Design review of a minibinder against a Tumebacillus DUF1858 protein

The target is a DUF1858 domain-containing protein from Tumebacillus.

Target sequence: MIRKELTVGEVVQAYPEAIEVFDKHELTFCAGCYITLFSELEKAAGYAAVQDVDRMISDLQRLVERLERVRGAETGCDEHV

Starting binder: PSSLVRRIRRLFREFIAAAPHMSPKEHLRAIEIMINMIERVLATEEDEEDIRILTRMLRRLLRMRRQARRDVAEEEANN

Predicted complex (target, then binder):
Amino acid sequence: MIRKELTVGEVVQAYPEAIEVFDKHELTFCAGCYITLFSELEKAAGYAAVQDVDRMISDLQRLVERLERVRGAETGCDEHV
Amino acid sequence: PSSLVRRIRRLFREFIAAAPHMSPKEHLRAIEIMINMIERVLATEEDEEDIRILTRMLRRLLRMRRQARRDVAEEEANN
């Protein structure tokens, strides 16, 4: 579940592909922006002036759901040897 | 390299540039985040060039973690 109280760091360490969603919404990791990693998604979005935080969170949620389907197909469905 | 590996490499360079401005605890936490991120990508990566790039970054991060742990311990001893 992607909630706005999660930190950016928590999201990217679990789902590295989220970097692409952050780039889409102009939440970037430039030099001096390391505090972004420790900020909640909502606060980080505010610092970066993300236009629609709810849309960013929705995009992240859709990405995570897609990734978990792929990962589940490779790992969680291996009852068959 | 893949698009994801290029973005991770960019993030790594940005982290190195920002590191002098981080507190010891922030520095250690950022290193841990990048280690976890790289390990997750490595778990499913099959391209030899991408593996080499990620492994090189990971080795450097592991060395940096050792020093960062010492820096955190030193800060806590001063408090």

The structures and binding effects described here, however plausible, are computed predictions rather than measurements.

The first candidate makes the binder edits L11H and I33F. In the starting design, L11 rests on target F29, and I33 on target G9 and Q13. By the model, the candidate is far less likely to bind, so the start remains the running best. No reliable complex emerges. Phenylalanine may be too bulky beside G9, but the two edits cannot be separated.

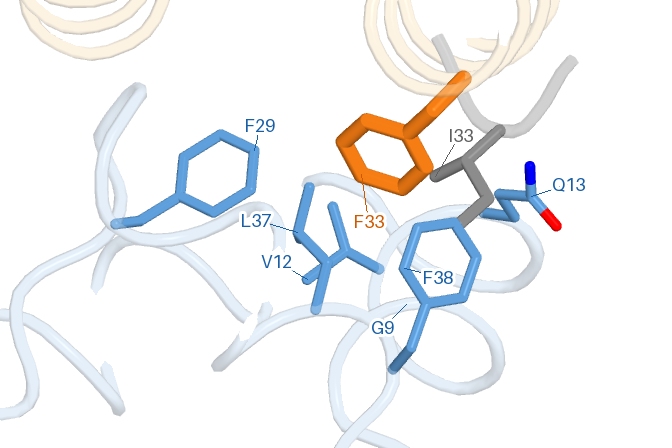
I33F near target G9, Q13 and F38, with the old side chain gray, the new one orange and target residues blue. Throughout, dashed lines are the polar contacts of just the one model drawn; the text follows the consensus of the predictions, so the two can differ.

Next come E14M, M37Q and R40V. E14 touches target F29 and C30 and hydrogen-bonds to the A31 backbone, while M37 covers target V12 and P16. R40 hydrogen-bonds to the target's A14 backbone and lies against P16 and R71. This candidate underperforms badly in silico. Its placement is uncertain, plausibly because two hydrogen-bonding side chains disappear while a nonpolar contact turns polar.

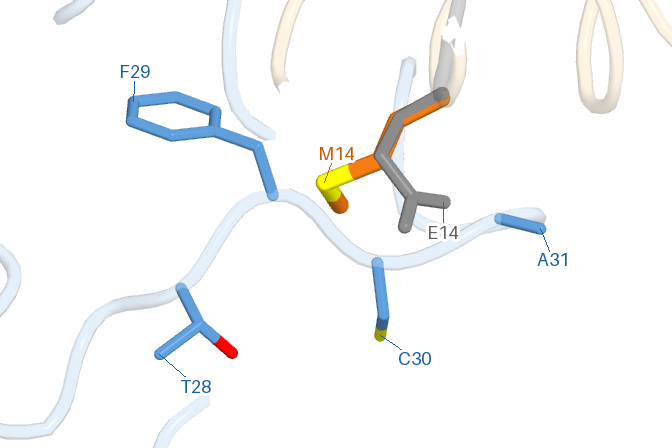
E14M, overlaid on the earlier pose, near target F29, C30 and A31.

R7M, E26K and I33N alter both contacting helices. R7 lies along target I19 and E20 and forms a salt bridge with D23, E26 meets target F38, and I33 meets target G9 and Q13. The model finds binding much less likely and settles on no clear pose. Losing both the salt bridge and isoleucine's nonpolar packing could explain this.

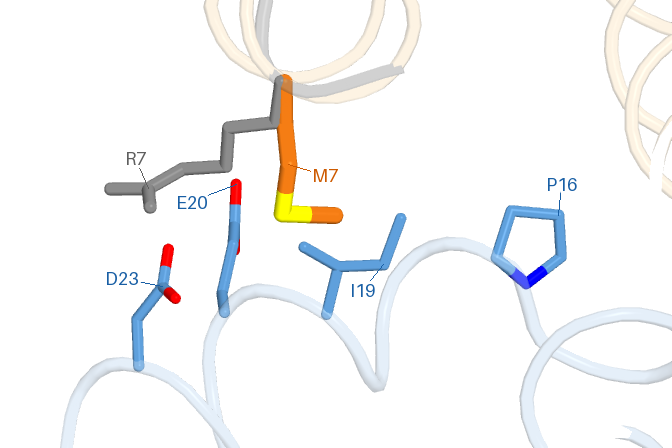
R7M, overlaid on the earlier pose, near target I19, E20 and D23.

L11I and M37Q change the residues that sit on target F29 and on target V12 and P16, respectively. In silico, the pair underperforms by a wide margin, with no dependable structure to inspect. Glutamine's amide is probably a poor partner for valine and proline.

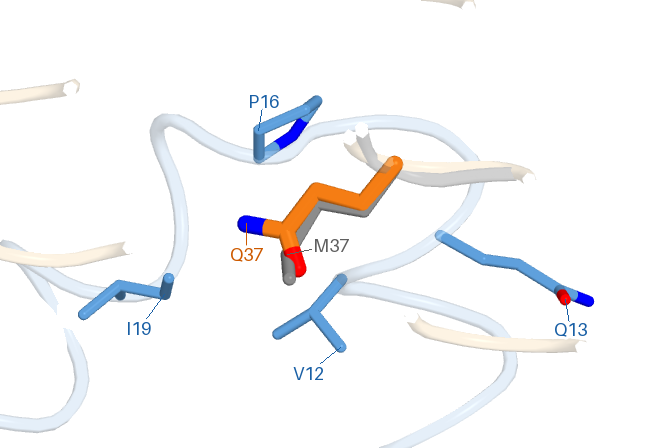
M37Q, overlaid on the earlier pose, near target V12, P16 and I19.

Another candidate combines R7K, E26D and A30I. R7 pairs with target D23, E26 leans on target F38, and A30 only grazes that ring. The candidate outperforms the start in silico and becomes the running best. K7 forms salt bridges with both target E20 and D23, D26 stays on F38, and I30 reaches target Y34, L37 and F38. Binder S3 and L4 gain hydrogen bonds to E20, and R40 gains one to the target's Q13 backbone. The richer polar network may supply the benefit, though no edit is isolated.

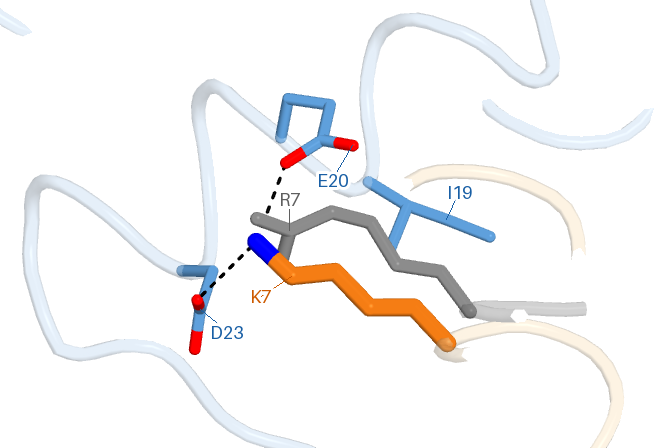
R7K beside target I19, E20 and D23.

I8W, M22D and I30Y follow. I8 brushes target I19, M22 in the binder's loop touches target Y34, and I30 sits among target Y34, L37 and F38. Binding becomes far less likely, by the model, and no trustworthy pose results. Two large rings may crowd the interface, and aspartate would give up methionine's nonpolar contact.

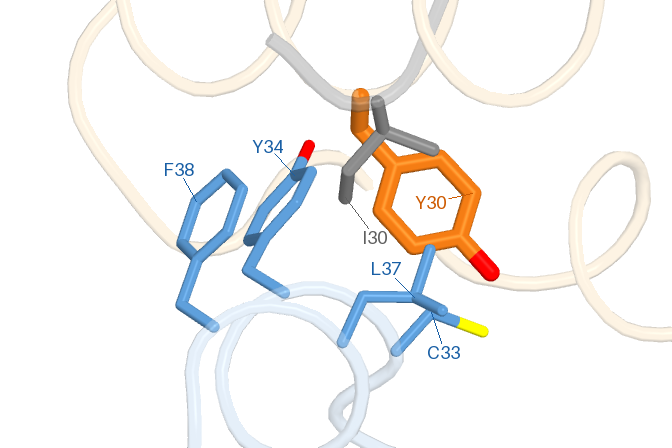
I30Y beside target Y34, L37 and F38.

S3Q replaces a serine hydrogen-bonded to target E20, and R29L replaces an arginine lying on target F38. The candidate underperforms in silico. L29 still meets F38, but Q3 scarcely reaches E20, and binder R40 loses its bond to the target's Q13 backbone. The missing hydrogen bonds are a possible cause.

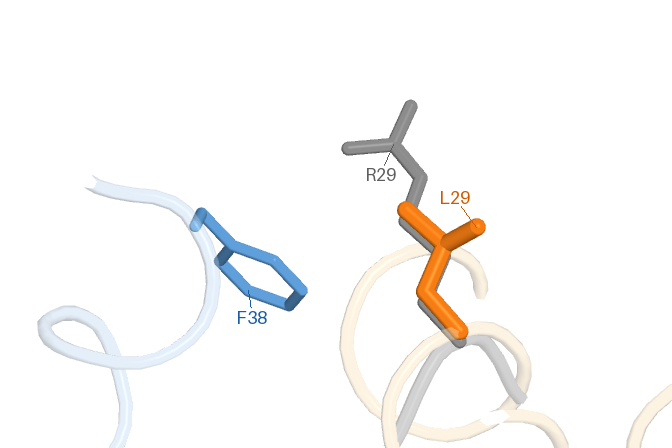
R29L beside target F38.

I30S and N36R edit the contact with target Y34, L37 and F38 and the hydrogen bond to target Q13, respectively. By the model, binding is about as likely as before, and the running best stands. S30 only skims its neighbors, while R36 touches Q13 without the bond. Neither the bulk at 30 nor that bond appears essential.

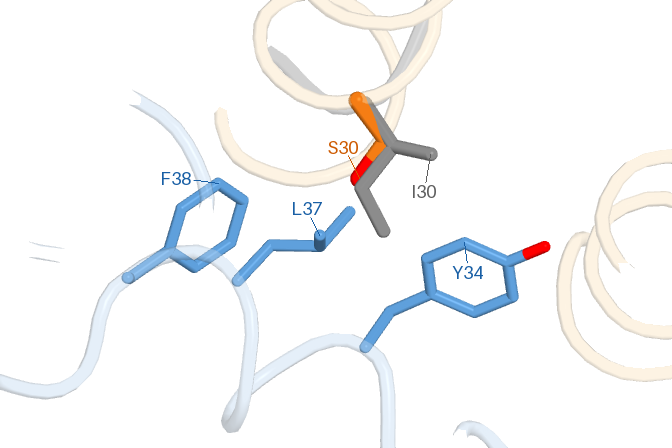
I30S beside target Y34, L37 and F38.

I30A returns the isoleucine on that same patch to alanine, while E32Q neutralizes a residue in marginal contact with target Q13. This candidate is more likely to bind, by the model, and both edits carry forward. A30 only grazes target L37 and F38, Q32 remains marginal, and binder R40 loses its Q13 backbone bond and its packing on target A14. The contacts do not explain the gain, but it suggests that the earlier improvement owes little to A30I.

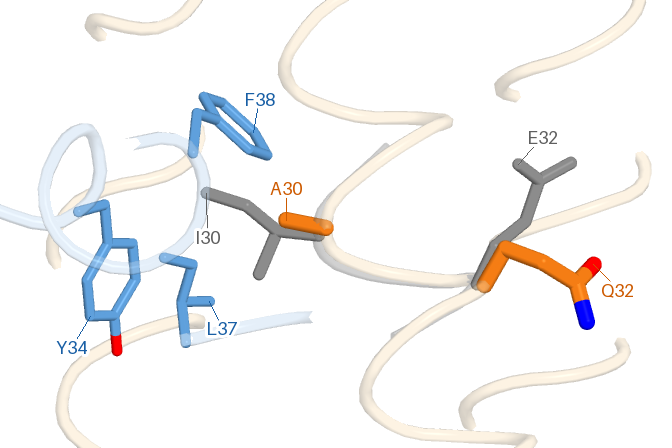
I30A and E32Q, with target Y34, L37 and F38.

F12I and F15V shrink two residues without stable target contacts, and M37Q replaces the methionine now spanning target V12, P16 and I19. The result underperforms in silico. Q37 keeps V12 and P16 but loses I19, and binder L4 leaves P16 and I19, although binder L11 and M34 pick up target I19 and L37, respectively. Poorer nonpolar coverage at 37 may be responsible, or the phenylalanines may support the binder's fold.

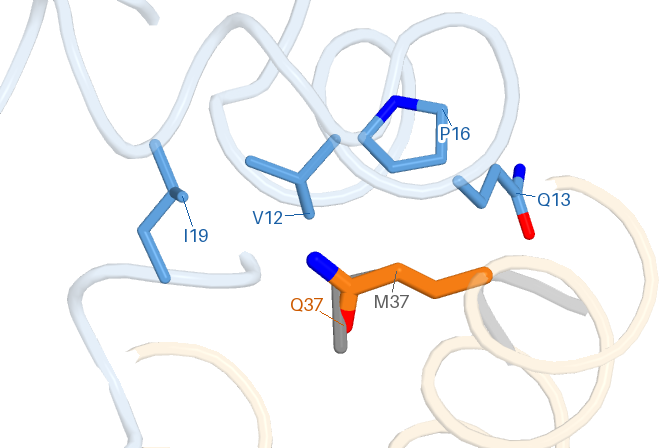
M37Q beside target V12, P16 and I19.

I33H and R40E come next. I33 contacts target G9, Q13 and F38, while R40 bonds to the target's A14 backbone near the like-charged R71. The model rates this candidate far less likely to bind. H33 gains a hydrogen bond to Q13 and E40 a salt bridge with R71, but the A14 bond is gone. That bond and isoleucine's packing may be worth more than the new polar pairings.

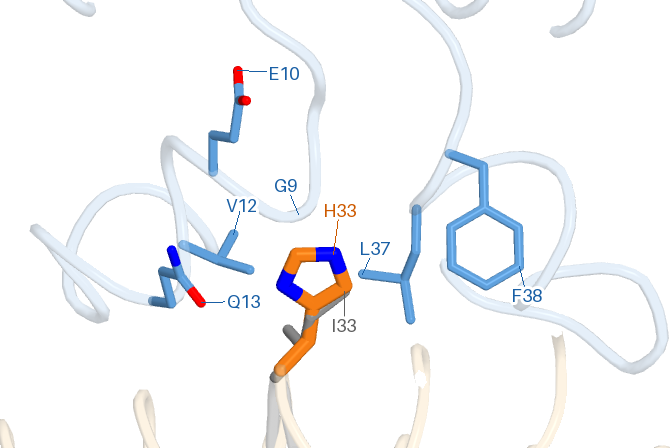
I33H beside target G9, Q13 and F38.

L11H now appears with H27R. L11 rests on target F29, and H27 has no lasting target contact. The pair outperforms the running best in silico and takes its place. H11 keeps F29 and adds a hydrogen bond to target D23, while R27 stays out of contact. Binder I8, A18 and M22 gain target I19, C30 and I35, respectively, as binder L4 and K7 lose some packing. Histidine seems suited to a spot between an aromatic ring and an acid, which casts suspicion on I33F in the first candidate, though H27R may contribute here.

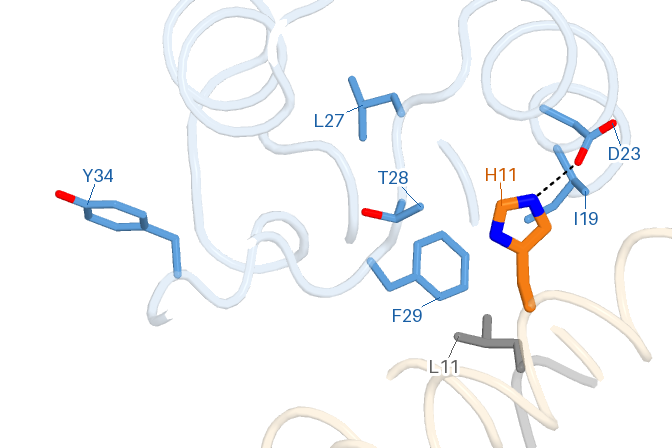
L11H beside target I19, D23 and F29.

R29M and R40H remove two arginines, the first on target F38 and the second on target A14 and P16. The candidate underperforms heavily in silico and cannot be placed with confidence. Histidine may be too short to reach the A14 backbone, although R29M could share the blame.

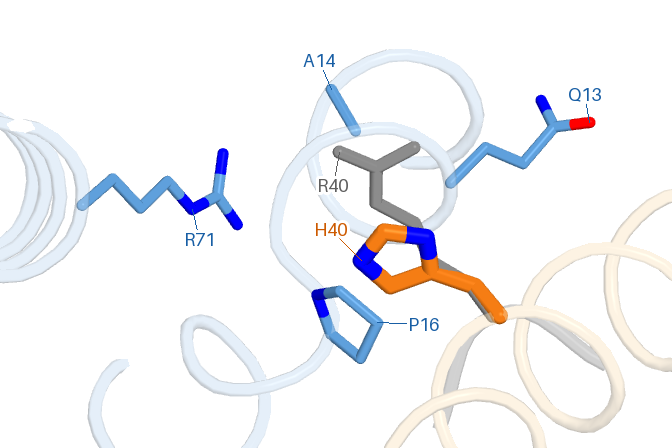
R40H, overlaid on the earlier pose, near target A14, P16 and R71.

The next candidate carries H11Y, R29I and M37I. H11 engages target D23 and F29, R29 meets target F38, and M37 covers target V12, P16 and I19. By the model, it is much less likely to bind. Y11 touches I19 and F29 and makes a backbone hydrogen bond to target Y34, but drops the D23 bond. I29 keeps F38, and I37 trades I19 for target Q13. The lost bond and the shorter reach at 37 are plausible costs.

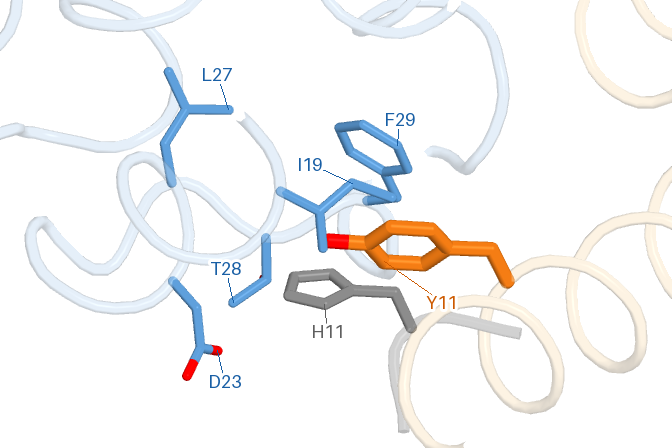
H11Y beside target I19, D23 and F29.

K7Y and R29F put aromatic rings where K7 lies on target E20 and D23, salt-bridged to E20, and where R29 meets target F38. In silico the candidate underperforms severely, leaving no credible pose. Removing a positive charge from beside the two acids probably contributes.

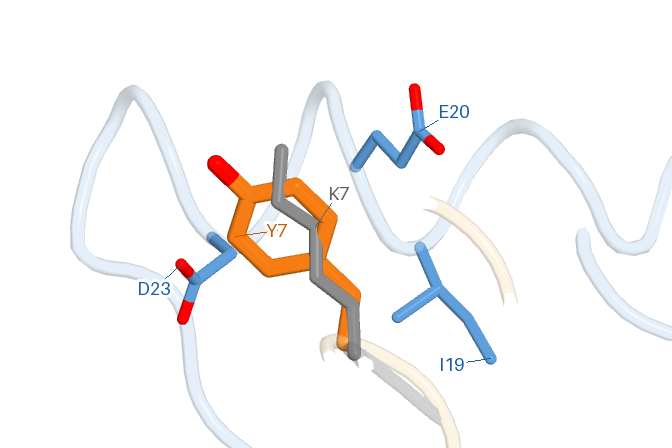
K7Y beside target I19, E20 and D23.

R10K and M37I preserve charge and nonpolar character. R10 forms a salt bridge with target D23, and M37 spans target V12, P16 and I19. The model judges binding far less likely. K10 makes no persistent contact, though binder K7 picks up a bridge to D23, and I37 again exchanges I19 for target Q13. Binder I8, A18 and M22 also lose packing. Side-chain reach appears to matter at one or both edited positions.

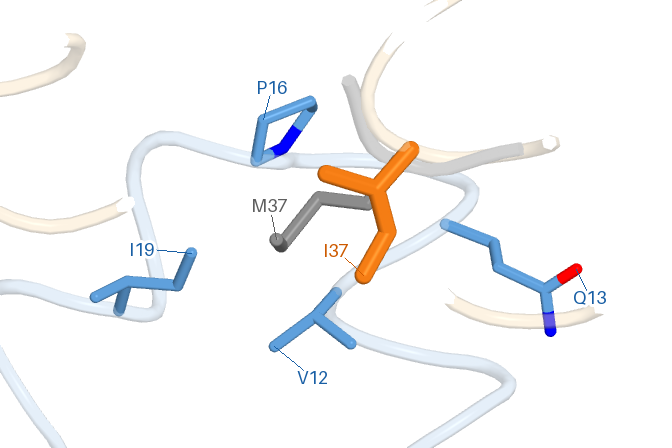
M37I beside target V12, Q13, P16 and I19.

L4Y is paired with M37N. L4 touches target E17 and has a backbone hydrogen bond to target E20, while M37 covers target V12, P16 and I19. This candidate greatly underperforms in silico, without a well-defined complex. Short, polar asparagine probably suits the nonpolar patch poorly, though tyrosine's share is unknown.

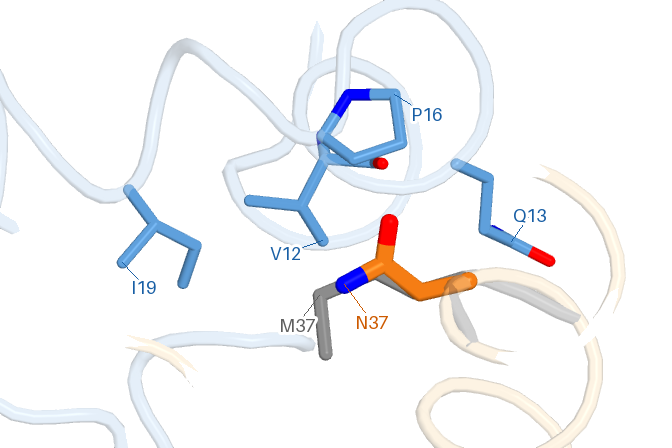
M37N, overlaid on the earlier pose, near target V12, P16 and I19.

The best design overall is the candidate that adds L11H and H27R. It differs from the start by R7K, L11H, E26D, H27R and E32Q, has a confidently predicted interface, and is far more likely to bind than the start, by the model.

Final binder: PSSLVRKIRRHFREFIAAAPHMSPKDRLRAIQIMINMIERVLATEEDEEDIRILTRMLRRLLRMRRQARRDVAEEEANN

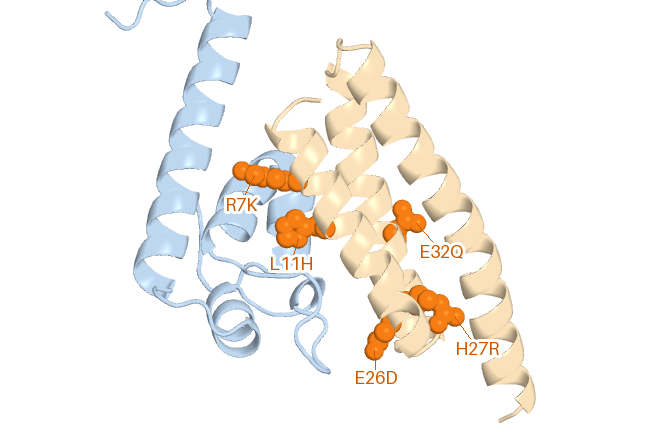
The final complex, with the target pale blue, the binder pale orange and side chains that differ from the start as orange spheres.

Because the edits come in groups, the preferences at each position are inferences. On the binder's first helix, the predictions favor positive charges and hydrogen-bond donors facing target E20 and D23: serine at 3, lysine at 7, arginine at 10, and histidine at 11, which also rests on target F29. On the second helix, they favor a long, flexible methionine at 37 across target V12, P16 and I19, a nonpolar isoleucine at 33 against target G9, Q13, L37 and F38, and arginines at 29 on target F38 and at 40 on the target's A14 backbone. Alanine suffices at 30.

The predictions argue against polar or branched replacements at 37, aromatic or polar ones at 33, uncharged ones at 7 and 29, and tyrosine at 11 or 30. They also favor keeping binder R40, even over an acid that pairs with target R71.